How does a small helical protein grip a surface where greasy side chains lie among charges and exposed backbone? It has to cover the nonpolar patches while giving a partner to any polar group it takes away from water. That is the problem posed by this site on a serine/threonine-protein kinase from Nocardioides, shown here as what may be one domain of the protein. The structures and binding effects that follow are all predicted by a model, and none is an experimental result.

The target sequence is: MSLTYGRYRVEHQIGQGGMGVVHLATDTVLQRPVALKVVTAVLADSDEFRARFAHEAEALARLDSPHIIQIFDHGEQDGVPYIATQYVAGGDLGGLLAERGPLPSAMAASVCAQVADALHDAHRIGIVHRDVKATNVLVRDPAAADLHVYLCDFGIAKSDDSDGMTRPGGVAGTWAYLSPERADGSPATPASDVYAAGCLLWTCLTGAPPFGGTEAQVVLAHQNAPVPQLADGGDPATAMINRVLARALAKDPAARYADAAELRGDLTAAARTGSSTAAVPAAAPETAVAPSATR

The starting design, an 83-residue minibinder, is: ETIEELARENPAAAYMLRRLYSIMREDVRIIREEIRAAGGHDPAVRRQAAREAEALYKLARLEFTEFGLSEEALERFDRIVMQ

Structure prediction before any mutation:
Amino acid sequence: MSLTYGRYRVEHQIGQGGMGVVHLATDTVLQRPVALKVVTAVLADSDEFRARFAHEAEALARLDSPHIIQIFDHGEQDGVPYIATQYVAGGDLGGLLAERGPLPSAMAASVCAQVADALHDAHRIGIVHRDVKATNVLVRDPAAADLHVYLCDFGIAKSDDSDGMTRPGGVAGTWAYLSPERADGSPATPASDVYAAGCLLWTCLTGAPPFGGTEAQVVLAHQNAPVPQLADGGDPATAMINRVLARALAKDPAARYADAAELRGDLTAAARTGSSTAAVPAAAPETAVAPSATR
Amino acid sequence: ETIEELARENPAAAYMLRRLYSIMREDVRIIREEIRAAGGHDPAVRRQAAREAEALYKLARLEFTEFGLSEEALERFDRIVMQ
């Protein structure tokens, strides 16, 4: 007996978050795969959750970007809400980094420029992502020379299977990308998304988040520890990336990029500079913050 | 216990509390161990532990507020976590 939601036949579970599960499913009308996000039965009885789930679907439907996961449909089956979205077989950037280690600087800058483009499109219509991180960046074809990525999971409370079990090691904790002002109680803004994109850039370059330790130590480091920088051996691409990191990760949100489009511009320039030196091995990124973050 | 009582009254708040507790319990354990390892009297260790505990508390309240939970749920969260 197969499990179905509307016209979607569930194949198997591919993820689990706090609000529900994500399945690989088949659209039986169009005969194509979808990612099917389903609210858990316990939470389906909450009018609050049903309203937030519907709001996510409607907000995502307004976004039109080559770098944002496309929503195809939403509905309800026997009182259980669901959302059908684009399925990306290539997996997420977190998995890619775990498997292959850090990205070359041009590739890291290109990936993060695509994320900045997605953020710009969302911010223009008043949507703040709130949870930019490597596992929310899907990779169309991880074997491609030029990665194409999509940002997913906009506007909902933090979800995933990182229920304390993925915190140590090479996987970012729940608040690994939390901006200093958010750590101090301020609401999420476009500037806080820009900060998280800077943390993502660092993660792509080094294989680890900017600051390590317990969740509390990470949060305090975001507020107080120096902005991380790569070791600069005179390489122009590294110098450009260090300027992007300094600005995107500025402790004061007013000192950051004015918007994600400006961040995208600098990342695009850094990617092109790194590409002109791609035949030469990039200097190994130095985790200059790692000694202070591990304290 | 108290979380189960909240689950009957407000499943969304109970879900959020369970998630936050799961994330934070290892941090709390480590903070307590750091204090214990220092003999419990080192003022620098205590100040650092207090800063860490306050950081966790601020984050928990931020998550509850952004989730849209009631003030009553937040007060119950405060009592559960601060004990």

The binder meets the kinase with its second and third helices. Its L20, I23, M24 and L59 gather around the target's W175, while its D27 hydrogen-bonds to the target's T214 and to the backbone of E215 and A216. The binder's K58, E63 and E66 form salt bridges with the target's D184, K158 and R182, respectively. Each variant is made from the best design so far and compared with it.

What does M24F do, replacing a flexible methionine that lies against the target's W175? By the model, the variant is more likely to bind, and it becomes the best design so far. F24 touches the same tryptophan, so the partner is unchanged. A rigid aromatic ring probably covers the indole better, with less freedom of movement to lose.

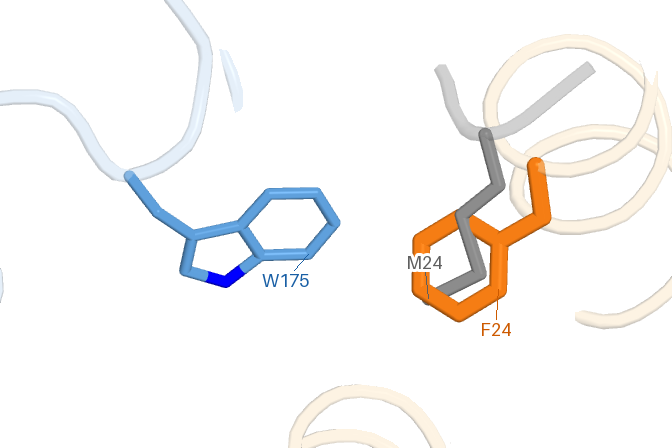
M24F beside the target's W175, with the old side chain in gray, the new one in orange and the target in blue. Here and below, any dashes link polar atoms that lie close in one sampled model; the text goes by what most predictions agree on, which may be fewer bonds.

How much does E34V matter, given that the binder's glutamate only grazes the target's Q217? Binding becomes far less likely in the model. V34 has no lasting contact with the kinase, the binder's I30 leaves the target's T214, and its E63 loses a hydrogen bond to W175. The faint original contact hardly explains this, though valine is a poor helix former and may disturb the helix that carries I30.

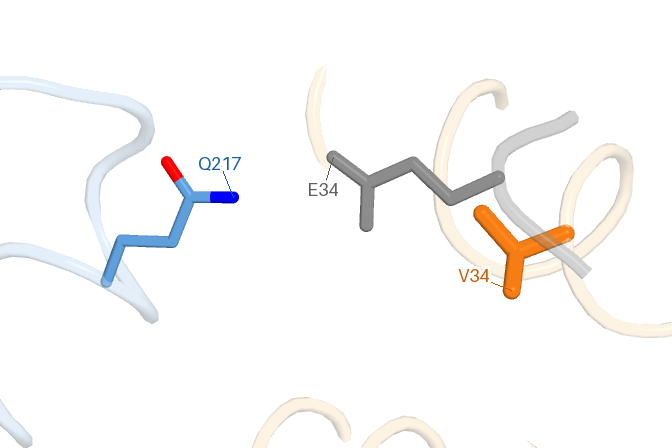
E34V, shown with the target's Q217.

What about A12H, where a small binder alanine rests on the target's F49? The model rates this variant less likely to bind. H12 keeps F49 and also reaches the target's L43 and S46. Touching more residues need not mean fitting better, and a bulky, polar ring may sit awkwardly where a methyl group was enough.

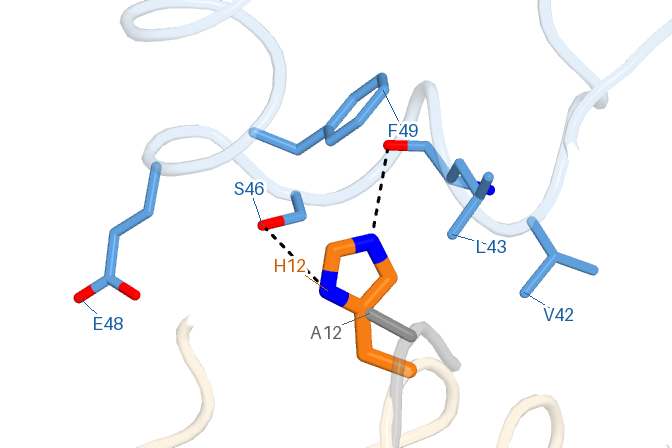
A12H among the target's V42, L43, S46, E48 and F49.

What follows from D27Q, when the aspartate hydrogen-bonds to the target's T214 and the backbone of E215 and A216? This variant is more likely to bind, according to the model, and is carried forward. The binder shifts, and Q27 holds only E215, still through a backbone hydrogen bond. The binder's Y15 also loses its hydrogen bond to the target's G18 and its contact with L43. These losses do not explain a gain, though a longer side chain may reach the backbone with less strain.

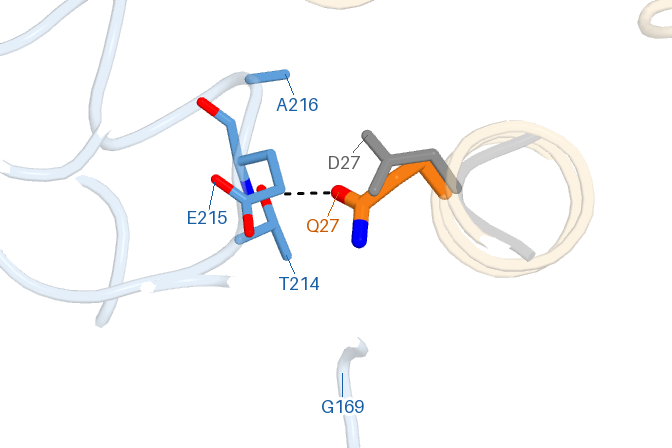
D27Q near the target's G169, T214, E215 and A216.

Does F67H make a difference, now that this phenylalanine has no stable contact with the kinase? The modelled chance of binding is about the same, so F67 stays. H67 just brushes the target's S159. As the binder shifts, its Y15, Q27 and E52 gain contacts with the target's G17, A216 and Q217, while its E63 stops lying against W175. These changes may simply offset one another.

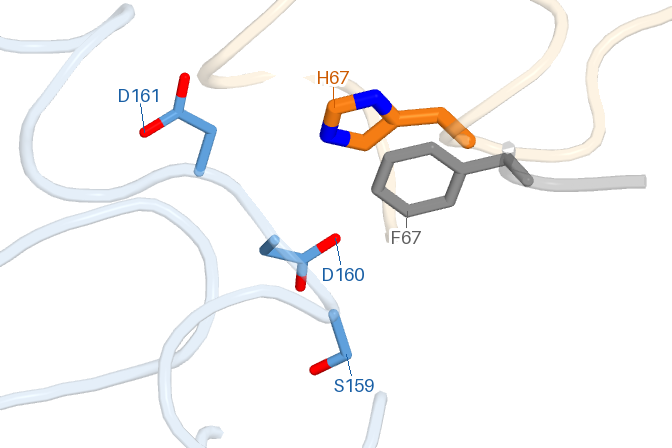
F67H alongside the target's S159, D160 and D161.

What happens with Q48I+R51D, where the binder's Q48 skims the target's L220 and its R51 lies against it? The pair is predicted to be far less likely to bind. I48 makes no steady contact and D51 hardly reaches L220. The binder moves, gaining some contacts but pulling its F24 off the target's W175 and its L59 off V219. Aspartate lacks the long hydrocarbon stem with which arginine can cover a leucine, but either substitution could be responsible.

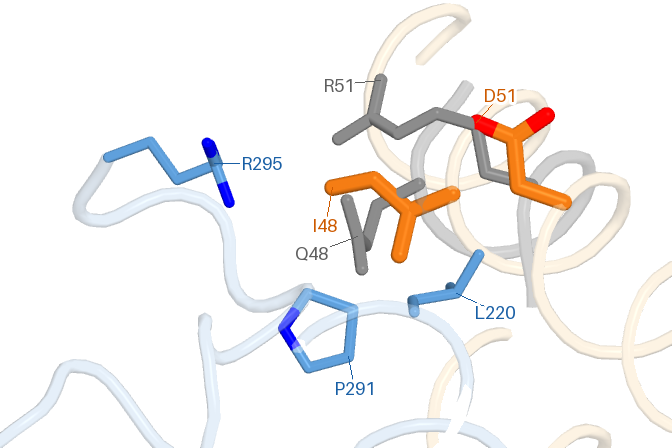
Q48I+R51D, with the target's L220, P291 and R295.

And E54Y, at a binder glutamate that makes no regular contact with the target? The model finds binding much less likely. Y54 makes no such contact either, yet the binder shifts. Its Y15 gains contacts with the target's G18, V42 and L43, while its L20 and F24 leave W175 and its Q27 loses the bond to E215. Nothing the tyrosine touches on the target accounts for this, so the effect may arise within the binder.

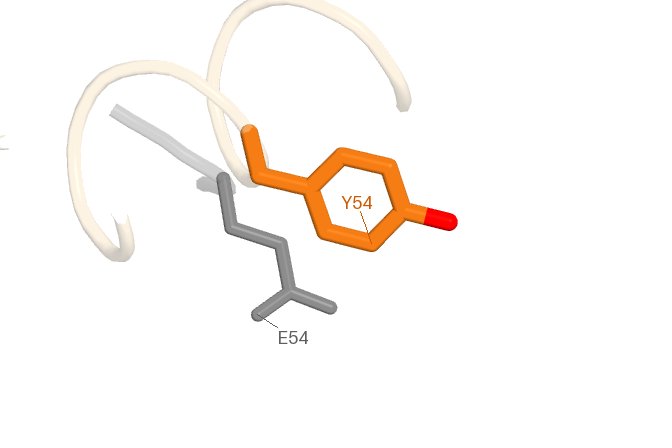
E54Y, with no target residue close enough to be drawn.

How does E34Q+E52R fare, when the binder's E34 lightly touches the target's Q217 and its E52 rests on A216 and L220? This variant is far less likely to bind, by the model. The binder settles in a different orientation, with Q34 lacking a steady partner and R52 forming a salt bridge to the target's D184. That attraction may draw the binder out of place, although the two substitutions cannot be judged separately.

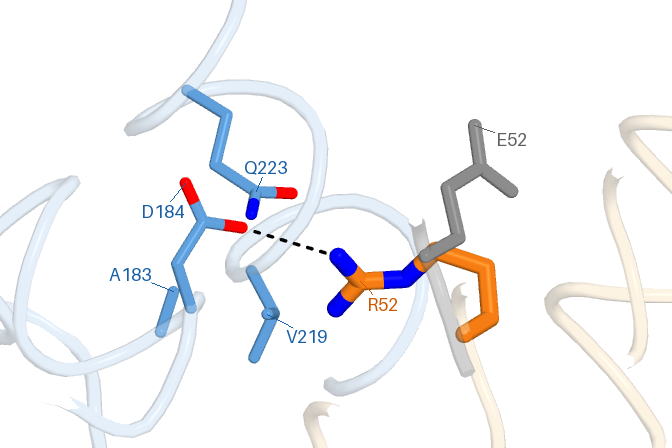
E52R, with the old binder laid onto the new orientation, near the target's A183, D184, V219 and Q223.

What comes of Y15N, which replaces a tyrosine lying on the target's G18? The predicted likelihood of binding drops sharply. N15 scarcely reaches G18. Glycine has no side chain to offer, so a partner must extend to its backbone. Asparagine may be too short for that, and it also tends to weaken helices.

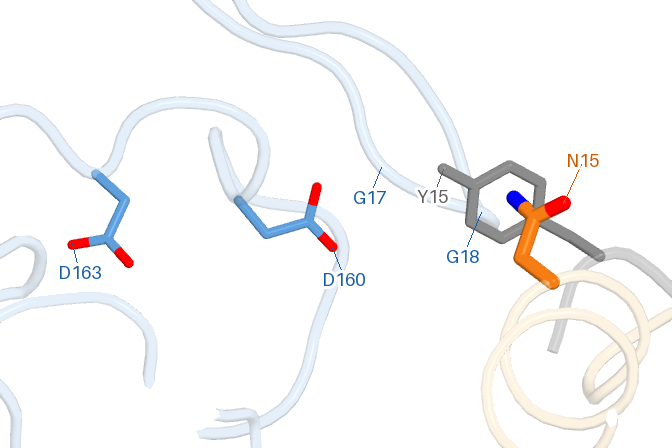
Y15N near the target's G17, G18, D160 and D163.

What does F24Y bring, adding a hydroxyl to the ring that sits on the target's W175? It leaves the design less likely to bind in the model. Y24 still meets W175, but the binder's E63 loses both its hydrogen bond and its packing there, amid other rearrangements. The hydroxyl plausibly crowds this spot or is costly to take out of water.

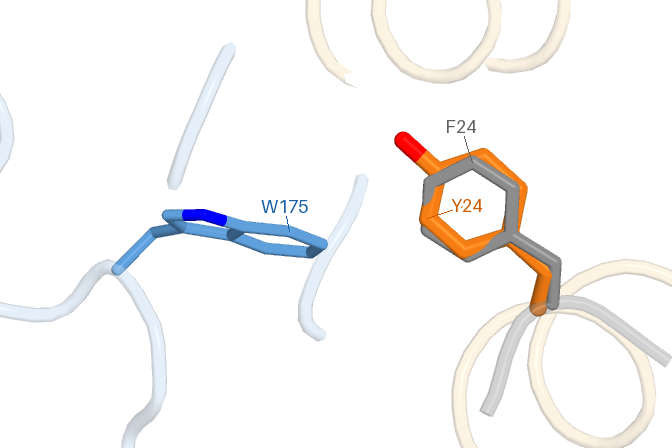
F24Y next to the target's W175.

What of Q27E+E34R, where the binder's Q27 hydrogen-bonds to the backbone of the target's E215 and its E34 grazes Q217? Together they make binding more likely, by the model, and this variant becomes the best design so far. E27 lies against the target's T214 and E215 and hydrogen-bonds to the backbone of both E215 and A216, while R34 only brushes Q217. Backbone NH groups at the start of a helix welcome a carboxylate, and glutamate offers one with glutamine's reach. That is a plausible reason, but R34 may contribute too, perhaps through the binder's own charge balance.

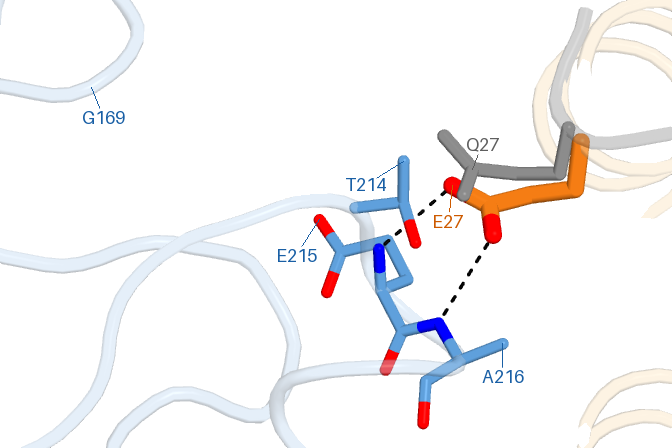
Q27E with the target's G169, T214, E215 and A216.

What does E27M do to a design whose glutamate bonds to the target's backbone at E215 and A216? The model judges it far less likely to bind and cannot place the binder with confidence. Methionine is similar in length but is a poor hydrogen-bond acceptor, which suggests that reach alone is not enough here.

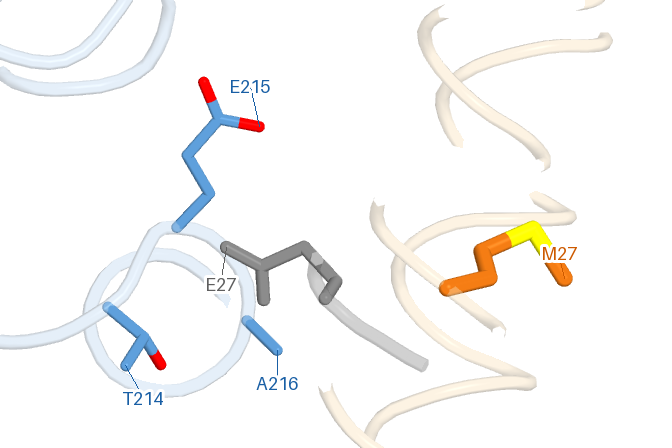
E27M by the target's T214, E215 and A216.

How about L20M+L59R, given that both binder leucines touch the target's W175 and L59 also touches V219? Predicted binding becomes much less likely. No reliable arrangement of the complex emerges, so there are no new contacts to interpret. A charge in this nonpolar cluster seems the harsher change, but the pair does not isolate it.

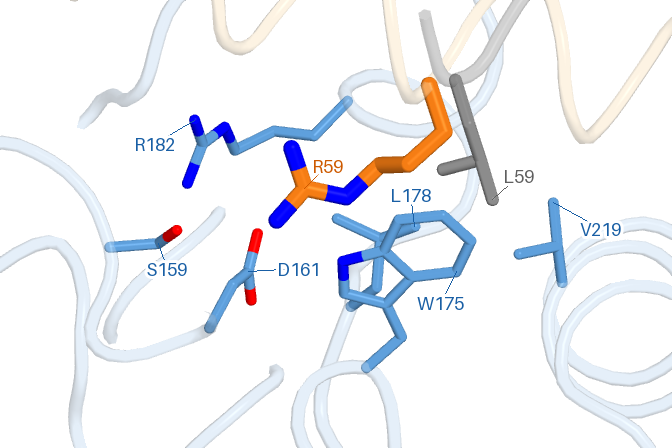
L59R among the target's S159, D161, W175, L178, R182 and V219.

What happens with L59K alone, at that same leucine against the target's W175 and V219? By the model, this variant is far less likely to bind. The binder's placement is again uncertain. With L20 untouched, the result points to position 59 itself, where lysine and arginine alike would probably bury a positive charge among nonpolar groups.

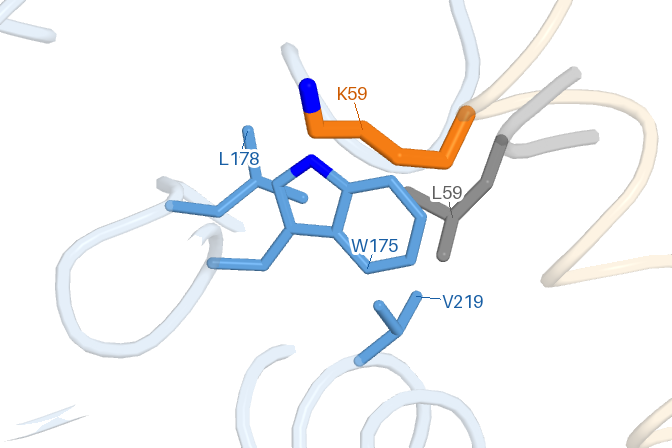
L59K beside the target's W175, L178 and V219.

What about E27R, reversing the charge that lies against the target's T214 and E215 and bonds to the neighboring backbone? The modelled chance of binding falls a long way. R27 touches T214 and forms a salt bridge with E215, but the backbone hydrogen bonds are gone. The binder shifts, and despite new contacts elsewhere its I23 and F24 leave the target's W175. Arginine cannot accept hydrogen bonds from backbone NH groups, and pairing with a nearby side chain apparently does not compensate.

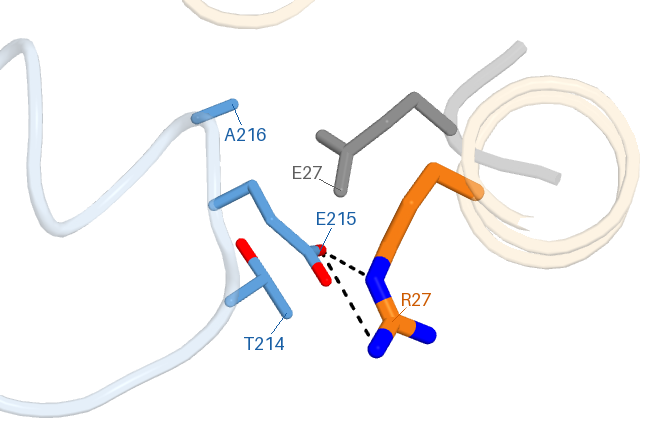
E27R with the target's T214, E215 and A216.

What does Y15E change, with the tyrosine now resting on the target's G18 and D160? The model finds it about as likely to bind, and Y15 is kept. E15 still lies on G18, and the binder's E63 gains packing against the target's K158. An aromatic ring thus seems dispensable here. Compared with asparagine, glutamate is longer and better suited to a helix, either of which could explain the difference.

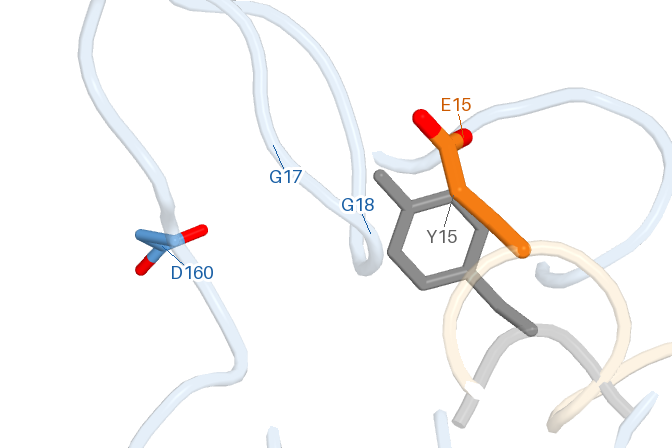
Y15E near the target's G17, G18 and D160.

How does Y15W+L20K turn out, when the binder's Y15 contacts the target's G18 and D160 and its L20 contacts W175? Binding is far less likely, according to the model. W15 spreads over the target's G18, V42 and L43, while K20 gives up W175 and only skims D160 and T174. The binder shifts, its L59 leaves the target's V219, and its E63 loses the salt bridge to K158. Losing a leucine from the tryptophan cluster is a plausible cause, though the larger ring may share the blame.

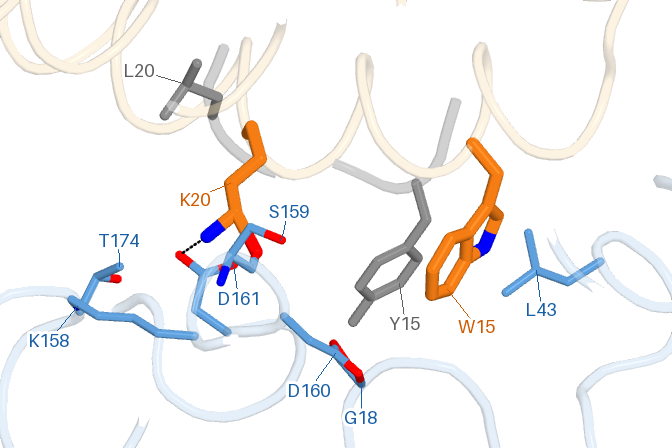
Y15W+L20K among the target's G18, L43, K158, D160 and T174.

The best design overall is therefore the one reached with Q27E+E34R, which differs from the start by M24F+D27E+E34R. By the model it is far more likely to bind than the starting design, and its interface is predicted with confidence.

Its sequence is: ETIEELARENPAAAYMLRRLYSIFREEVRIIRERIRAAGGHDPAVRRQAAREAEALYKLARLEFTEFGLSEEALERFDRIVMQ

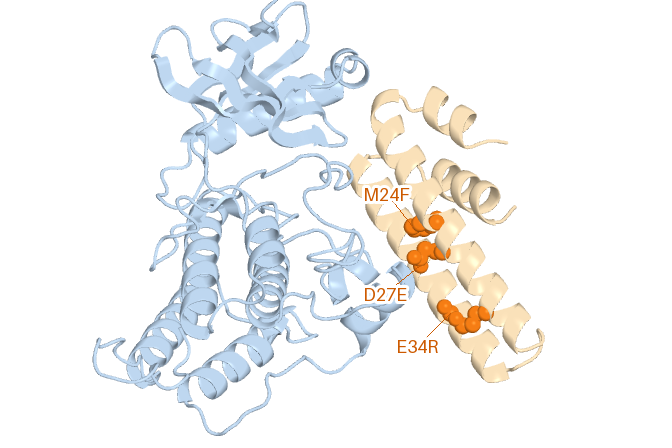
The whole final complex, with the target in pale blue, the binder in pale orange and the side chains that differ from the start as orange spheres.

So what does this target want from a binder? The predictions favor a nonpolar cluster around its W175, supplied by the binder's L20, I23, F24 and L59, with phenylalanine preferred to methionine or tyrosine at position 24. At binder position 27, they favor a side chain that can accept hydrogen bonds from the target's backbone at E215 and A216. Glutamine does better than aspartate, and glutamate, tried together with R34, does best.

Around these anchors, the favored design lays I30 on the target's T214, E52 and L56 on A216, and A55 on L220. Its R19, K58 and E63 pair with the target's D160, D184 and K158, and its E66 with R130 and R182, though these bridges are not tested individually. Binder position 12 prefers alanine to histidine, and position 15 accepts tyrosine or glutamate but not asparagine.

The predictions argue against positive charge at binder position 59, methionine or arginine at 27, and new salt bridges won at the expense of the anchors. They also warn against treating lightly engaged positions as free to change, since valine at 34 and tyrosine at 54 both make modelled binding far less likely.